Researcher: The target is a prophage protein: MKDLTLKFADRADFSAFMESIGYYDDESMQDDILIDVIGNVYKETGELTEDGEPVCVKEDGYFVNVRIINDSQISSLFDEHAVAVEHQLRSWM

The starting nanobody, numbered sequentially along its chain, is: QLQLVESGGGLVQAGGSMRLSCAASRNIEDYNMGWHRQAPGKQRELVAKIVLRITSYADSVKGRFTISRDNTKNTVYLQMNSLKVEDTAVYYCAAYDDGTGLMYWGQGTQVTVSS

Predicted structure:
Amino acid sequence: MKDLTLKFADRADFSAFMESIGYYDDESMQDDILIDVIGNVYKETGELTEDGEPVCVKEDGYFVNVRIINDSQISSLFDEHAVAVEHQLRSWM
Amino acid sequence: QLQLVESGGGLVQAGGSMRLSCAASRNIEDYNMGWHRQAPGKQRELVAKIVLRITSYADSVKGRFTISRDNTKNTVYLQMNSLKVEDTAVYYCAAYDDGTGLMYWGQGTQVTVSS
């Protein structure tokens, strides 16, 4: 079992990648690779709007967590997109 | 502003099945859609979500619950099978606008599983 964090340019880049590796057409791959889409990450700047709402900015990248159940050669599919993170990103929870 | 309305909750016996629906006020294709639940005295927890064509589930419901959506009907579903008493909660439909970071919630629907 192996956990990875992936970074893409945007949602469309991620969508195209998943199609390119044939994820949706391969039930074995779907069983071995669990996907948790984080998406865009937003951070508060510390500033407020005129209405008193927090100002947020989008961080660079579109993020996805991957769990590989039976790691043999599968993890190399993700090498181009894998990034090091200090802590696993959590989806909008 | 996106409005979400849940339906389909109620009373069911343990081992039974129930399907929840979430009607959205507009097209949901570009939203991350999900179901959360909150049992009395507990924190609200993510149960299932669907992003593009990818579904993910809490460990406690994996294999028993299935999230799906019909973009032509602006509706998200949660099929709940093999229900347990511990699945008793208020279930909330949620939408996340990944482009803005904003989260939208439905009013919730009660699911009660009796032994």
């Amino acid at each position: 079992m192996k956990d990875l964090t992936l970074k893409f340019a945007d949602r469309a880049d991620f969508s195209a990648f998943m199609e390119s590796i044939g994820y949706y057409d391969d039930e074995s791959m779907q069983d071995d690779i669990l996907i948790d889409v984080i998406g865009n990450v937003y951070k508060e700047t510390g500033e407020l709007t005129e209405d008193g709402e927090p100002v947020c900015v989008k961080e660079d990248g579109y993020f996805v967590n991957v769990r590989i159940i039976n790691d043999s050669q599968i993890s190399s599919l993700f090498d181009e997109h894998a990034v090091a993170v200090e802590h696993q990103l959590r989806s909008w929870m | 502003q996106l409005q979400l309305v849940e339906s389909g909750g109620g009373l069911v016996q343990a081992g039974g099945s129930m399907r929840l629906s979430c009607a959205a006020s507009r097209n949901i294709e570009d939203y991350n859609m999900g179901w959360h639940r909150q049992a009395p005295g507990k924190q609200r927890e993510l149960v299932a979500k669907i992003v593009l064509r990818i579904t993910s589930y809490a460990d406690s419901v994996k294999g028993r619950f299935t999230i799906s959506r019909d973009n032509t009907k602006n509706t998200v579903y949660l099929q709940m099978n093999s229900l347990k008493v511990e699945d008793t909660a208020v279930y909330y439909c949620a939408a996340y606008d990944d482009g803005t970071g904003l989260m939208y919630w439905g009013q919730g629907t009660q699911v009660t599983v009796s032994s």

Modeller: All structures and binding outcomes here are predicted, not measured.

Researcher: Take E29→Y + L52→E + Y96→V. Binder E29 grazes target R11, L52 rests against target R11, F14 and S15, and Y96 against target W92. Is this mutant predicted to bind worse than the start?

Modeller: No, they're comparable, so the start stays. E52 forms a salt bridge with target R11 and a hydrogen bond with S15, V96 loses target W92, and Y29 remains peripheral. The new polar contacts may offset the lost packing.

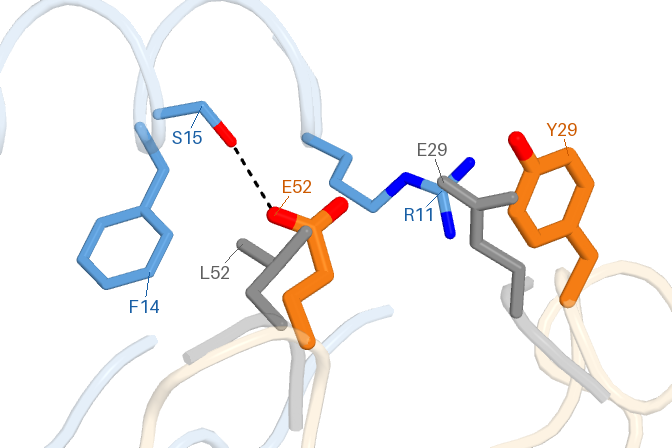
L52→E + E29→Y near target R11, F14 and S15, with old side chains gray, new ones orange and target residues blue. Here and below, any dashes link polar atoms that lie close in one sampled model; the description keeps to bonds found in a majority of the models.

Researcher: In E29→G + R53→K + G99→Q, binder R53 starts out paired with target E19 and lying against Y24, while G99's backbone bonds to target Y42. Is the mutant likely to be stickier?

Modeller: No, likely unchanged. K53 and Q99 keep those contacts, plausibly because lysine preserves the charge and a backbone bond needs no particular side chain.

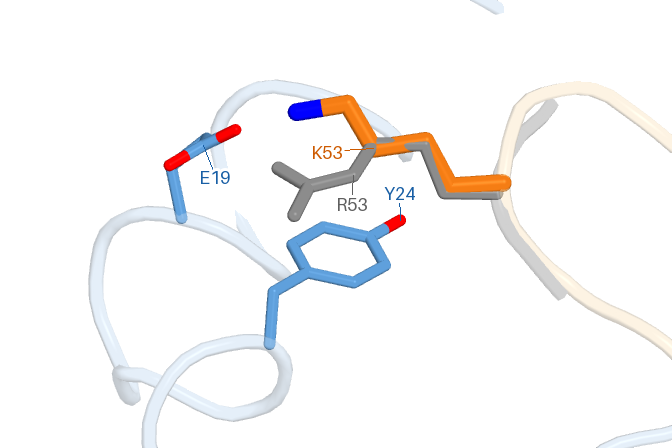
R53→K beside target E19 and Y24.

Researcher: In CDR3, D98 touches target G39 and hydrogen-bonds to N40 and Y42, and T100's backbone also bonds to target Y42. Should D98→L + T100→L be avoided?

Modeller: Yes, predicted binding drops sharply, and no reliable pose emerges. Leucine cannot supply aspartate's side-chain hydrogen bonds, which may be the cause.

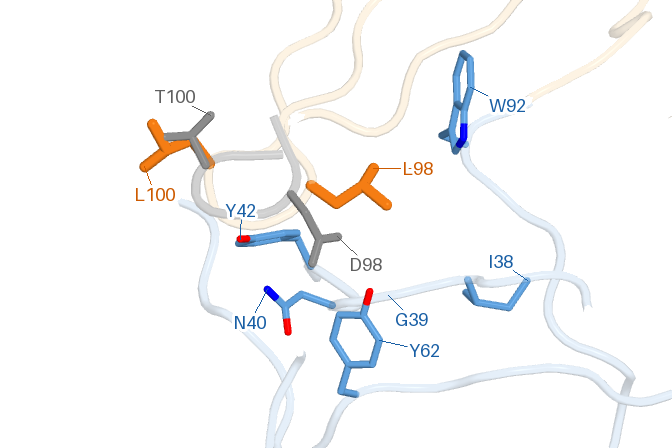
D98→L + T100→L overlaid on the earlier pose, near target G39, N40 and Y42.

Researcher: R53→I + G101→L + M103→Y alters the partner of target E19, a glycine skimming target Y42, and a methionine against target W92. Is it worse than the best design so far?

Modeller: Yes, far worse in prediction, with no dependable placement. Lost charge or added CDR3 bulk could be responsible.

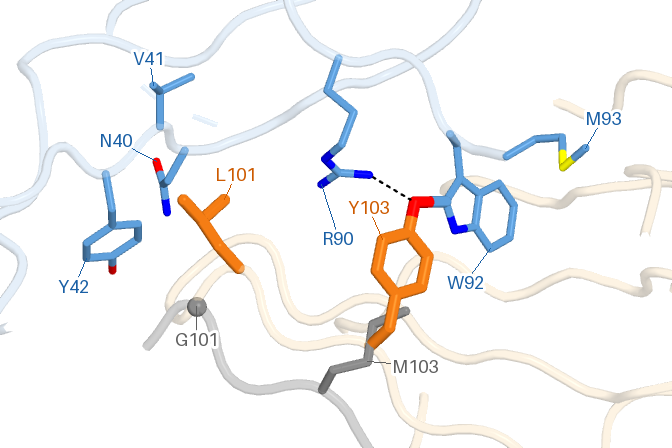
G101→L + M103→Y near target Y42, W92 and M93.

Researcher: Binder N32 hydrogen-bonds to target R11, and V51 sits against target V37. Is N32→Y + V51→L likely to make the binder stickier?

Modeller: No, likely less sticky. Both new residues touch target V37, and Y32 reaches target W92. However, binder K49 loses its bond to V37's backbone and binder L52 leaves target R11 and S15, suggesting that the larger side chains displace their neighbours.

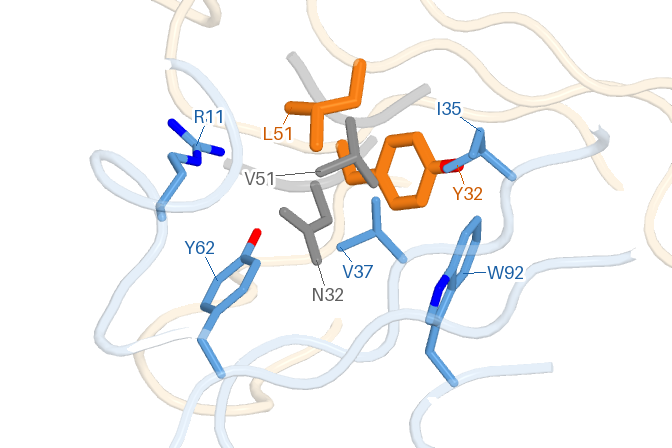
N32→Y + V51→L near target R11, V37 and W92.

Researcher: Y96→P + T100→K replaces the ring against target W92 and a backbone partner of target Y42. Should it be avoided?

Modeller: Yes, expected binding falls steeply, leaving the pose uncertain. Proline removes the aromatic surface and may distort CDR3, though lysine could contribute.

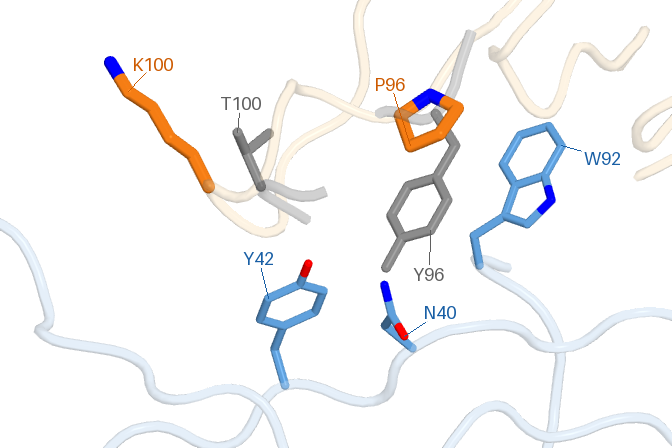
Y96→P + T100→K overlaid on the earlier pose, near target N40, Y42 and W92.

Researcher: Binder I54 nestles among target F14, Y24, I35 and V37, while L52 contacts target R11. Is L52→R + I54→L + G101→N worse at binding?

Modeller: Yes, it is predicted to be much worse, without a convincing complex. Arginine may repel target R11, and leucine's different branching may fit the hydrophobic patch poorly.

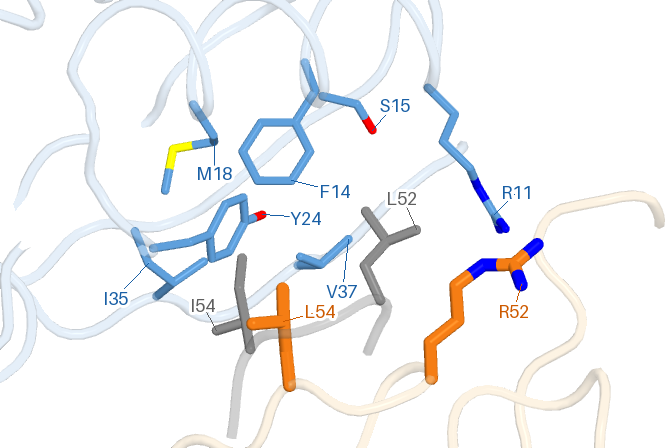
I54→L + L52→R near target R11, F14, Y24 and I35.

Researcher: Binder K49 pairs with target D36 and hydrogen-bonds to V37 and S91, while D98 holds target N40. Is K49→W + D98→H likely to be stickier?

Modeller: No, likely far less sticky, and its placement is unresolved. Disturbing two polar networks together probably costs too much.

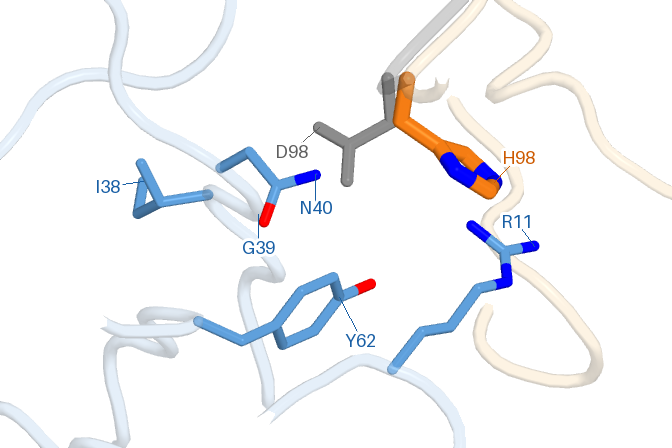
D98→H overlaid on the earlier pose, near target G39, N40 and Y62.

Researcher: R53→K + D98→E keeps the charges facing target E19 and N40. Should it be avoided?

Modeller: Yes, modelled binding drops. K53 loses the bridge to target E19 this time. E98 keeps its backbone bonds and reaches target R11 and Y62, but gives up the side-chain bonds to N40. Since R53→K appeared in a neutral mutant, glutamate's extra length is the likelier problem.

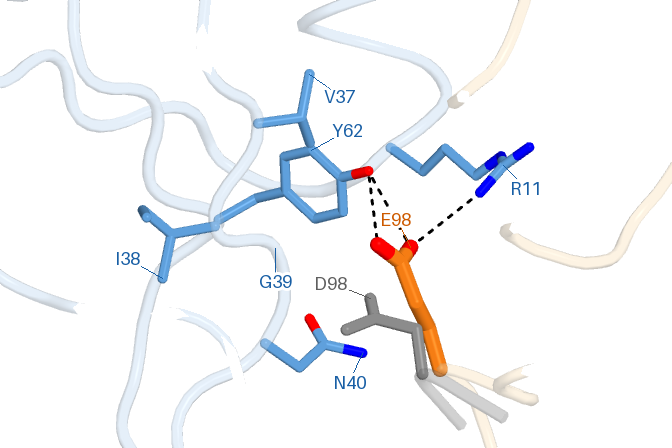
D98→E near target R11, N40 and Y62.

Researcher: G99→F + T100→I changes two residues whose backbones bond to target Y42. Is this mutant worse at binding?

Modeller: No, it's predicted to be better, and becomes the best design so far. F99 keeps its backbone bond, I100 only brushes target Y42, and binder N32 loses its bond to target R11. These contacts don't explain the gain.

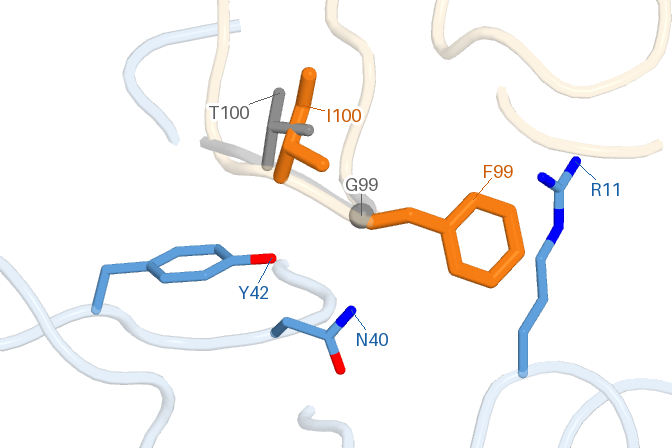
G99→F + T100→I near target R11, N40 and Y42.

Researcher: In that design, N32, G34 and A95 each lightly touch target M93. Is N32→L + G34→R + A95→S likely to make it stickier?

Modeller: No, likely much less sticky, with no trustworthy pose. There may be no room for arginine where glycine sat.

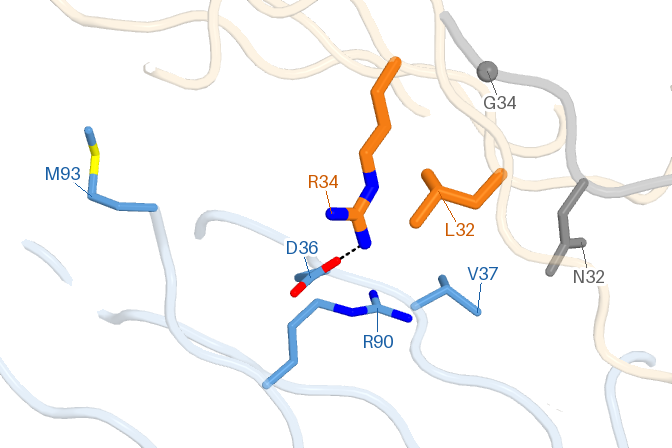
N32→L + G34→R near target D36, V37, R90 and M93.

Researcher: Binder L52 lies against target R11, F14 and S15, and R53 against target Y24. Should L52→R + R53→N be avoided?

Modeller: Yes, computed binding plunges and no clear arrangement emerges. Both mutants carrying R52 fare badly, consistent with repulsion from target R11, although neither isolates it.

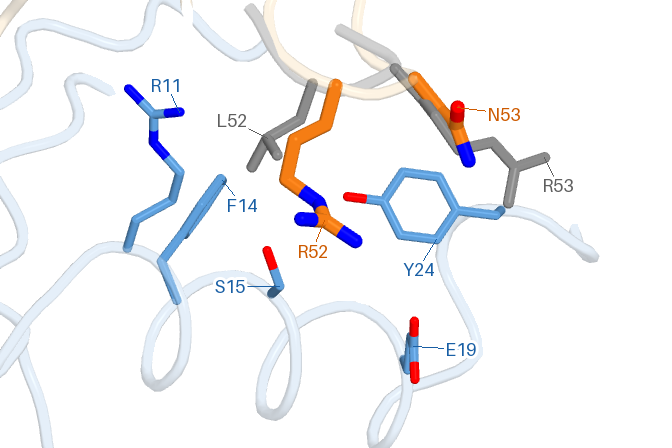
L52→R + R53→N near target R11, E19 and Y24.

Researcher: I54→V + D98→S shortens the side chain against target F14, Y24 and I35 and the one bonded to target N40. Does it bind worse?

Modeller: Yes, far worse by prediction, and it cannot be placed reliably. The smaller residues may fall short of both patches.

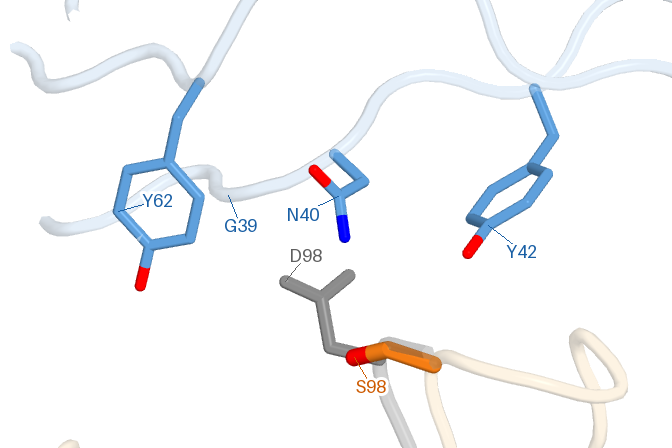
D98→S overlaid on the earlier pose, near target G39, N40 and Y42.

Researcher: Binder I54 occupies that hydrophobic patch, and M103 now touches target W92 and M93. Is I54→H + M103→I likely to be stickier?

Modeller: No, likely far less sticky, with no settled pose. Histidine may be too polar for the patch, and isoleucine lacks methionine's flexible reach.

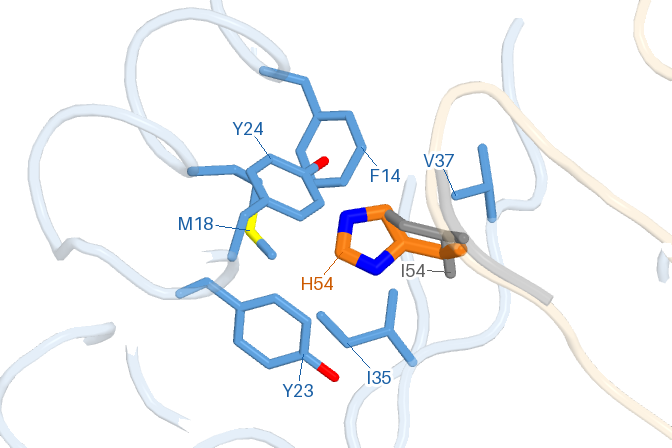
I54→H overlaid on the earlier pose, near target F14, Y24 and I35.

Researcher: E29→A + D98→Y replaces a marginal contact with target R11 and the aspartate at target G39 and N40. Should it be avoided?

Modeller: Yes, predicted binding drops greatly, and the geometry is uncertain. Binder position 29 varied in two neutral mutants, so suspicion falls on the bulky tyrosine.

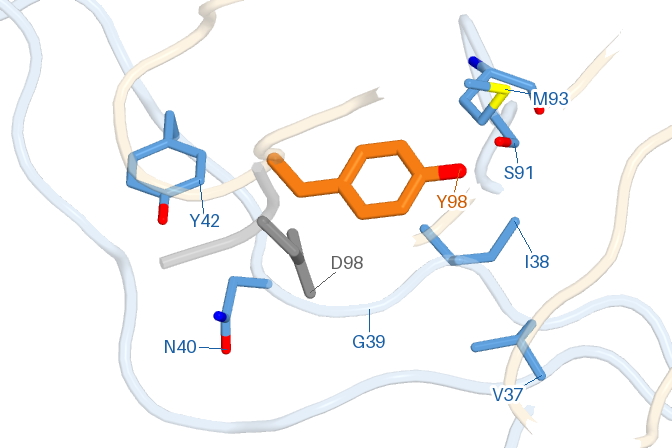
D98→Y overlaid on the earlier pose, near target G39, N40 and Y42.

Researcher: Binder N32 just reaches target M93, and L52 still covers target R11, F14 and S15. Is N32→D + L52→D worse than the best design so far?

Modeller: No, it's better in prediction, and both changes carry forward. Each aspartate forms a salt bridge with target R11, and binder S56 gains a hydrogen bond to target D36. Matching R11's positive charge plausibly outweighs the lost leucine packing.

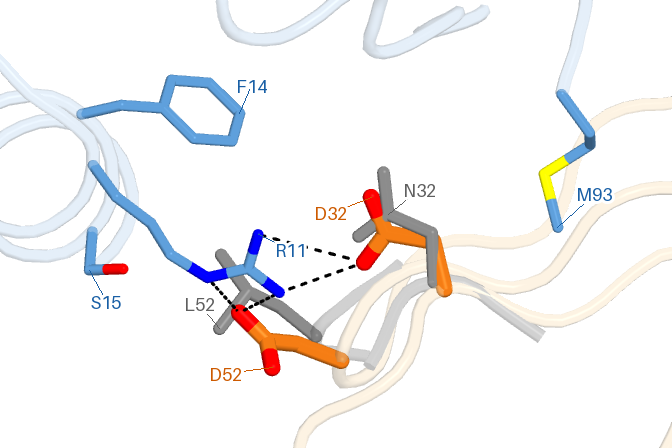
L52→D + N32→D near target R11, F14, S15 and M93.

Researcher: Binder S56 now bonds to target D36, while L102 has no stable target contact. Is S56→N + L102→K likely to be stickier?

Modeller: No, likely unchanged, so it isn't kept. N56 bonds to the backbone of target I35 instead, and K102 finds no partner. Binder L46 gains target M93, but D52 loses its salt bridge and I54 some packing, so the effects may cancel.

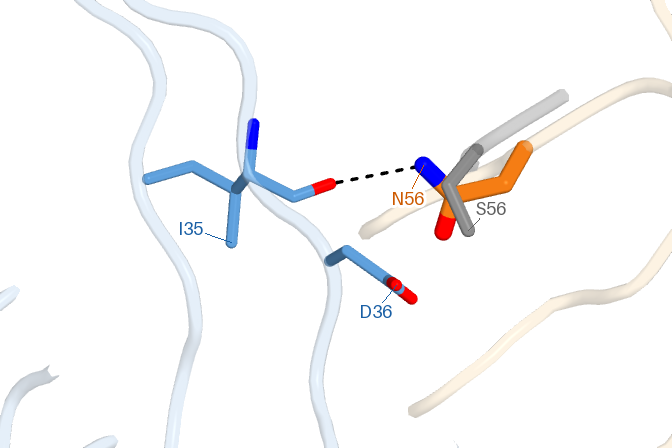
S56→N beside target I35 and D36.

Researcher: Y96→R + D98→G replaces the ring on target W92 and the side chain holding target N40. Should it be avoided?

Modeller: Yes, expected binding falls a long way. R96 still touches target W92 and bonds to the backbones of I38 and N40, but G98 retains only a backbone bond to N40. Arginine apparently cannot make up for the aspartate's network, and glycine may loosen the loop.

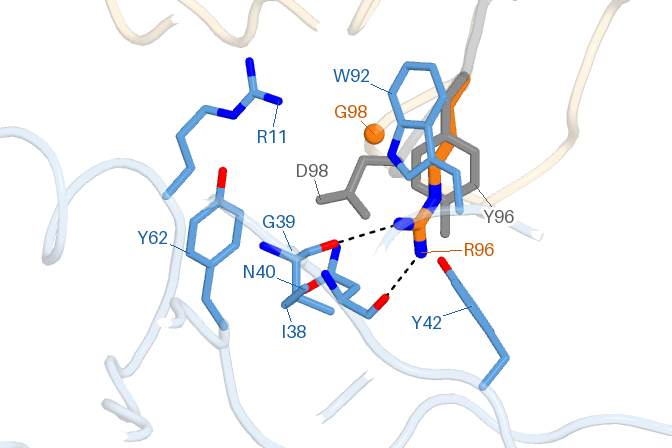
D98→G + Y96→R near target I38, N40 and W92.

Researcher: Binder D52 pairs with target R11, S56 bonds to target D36, and F99's backbone bonds to target Y42. Is D52→L + S56→N + F99→G worse at binding?

Modeller: No, it's predicted to be better, and is kept. L52 again covers target R11, F14 and S15, N56 bonds to target I35's backbone, and binder G99 and G101 both make backbone bonds to target Y42. With binder D32 already pairing with R11, packing may be worth more than a second acid, though no change is isolated.

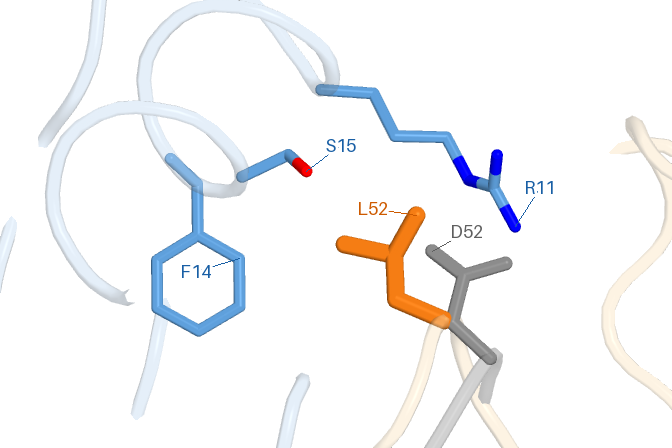
D52→L beside target R11, F14 and S15.

Researcher: Which design is best overall?

Modeller: That one, which differs from the start by N32→D + S56→N + T100→I and is predicted to bind far better, with a confidently modelled interface: QLQLVESGGGLVQAGGSMRLSCAASRNIEDYDMGWHRQAPGKQRELVAKIVLRITNYADSVKGRFTISRDNTKNTVYLQMNSLKVEDTAVYYCAAYDDGIGLMYWGQGTQVTVSS

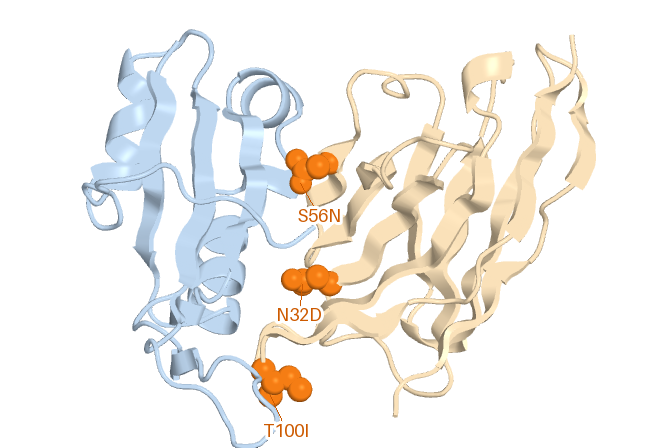
The final complex, with the target pale blue, the binder pale orange and side chains that differ from the start as orange spheres.

Researcher: What does this target want from a binder?

Modeller: The predictions most consistently favor aspartate at binder position 98, hydrogen-bonded to target N40. Every mutant replacing it fares worse, even with glutamate, though each carries another change too. Binder residues 99 to 101 hold target Y42 through their backbones, so loop shape probably matters more there than side-chain contacts.

In CDR2, they favor hydrophobic V51, L52 and I54 against the target's helical and strand surface around F14, Y24, I35 and V37. Positive K49 and R53 meet target D36 and E19, and N56 bonds to target I35's backbone. In CDR1, acidic D32 meets target R11, while binder Y96, M103 and framework L46 offer aromatic or hydrophobic surface to target W92 and M93.

The predictions argue against arginine at binder position 52, added bulk around 32, 34 and 51, proline at 96, and replacing I54. These cautions all come from combined changes, so they are inferences about the individual positions.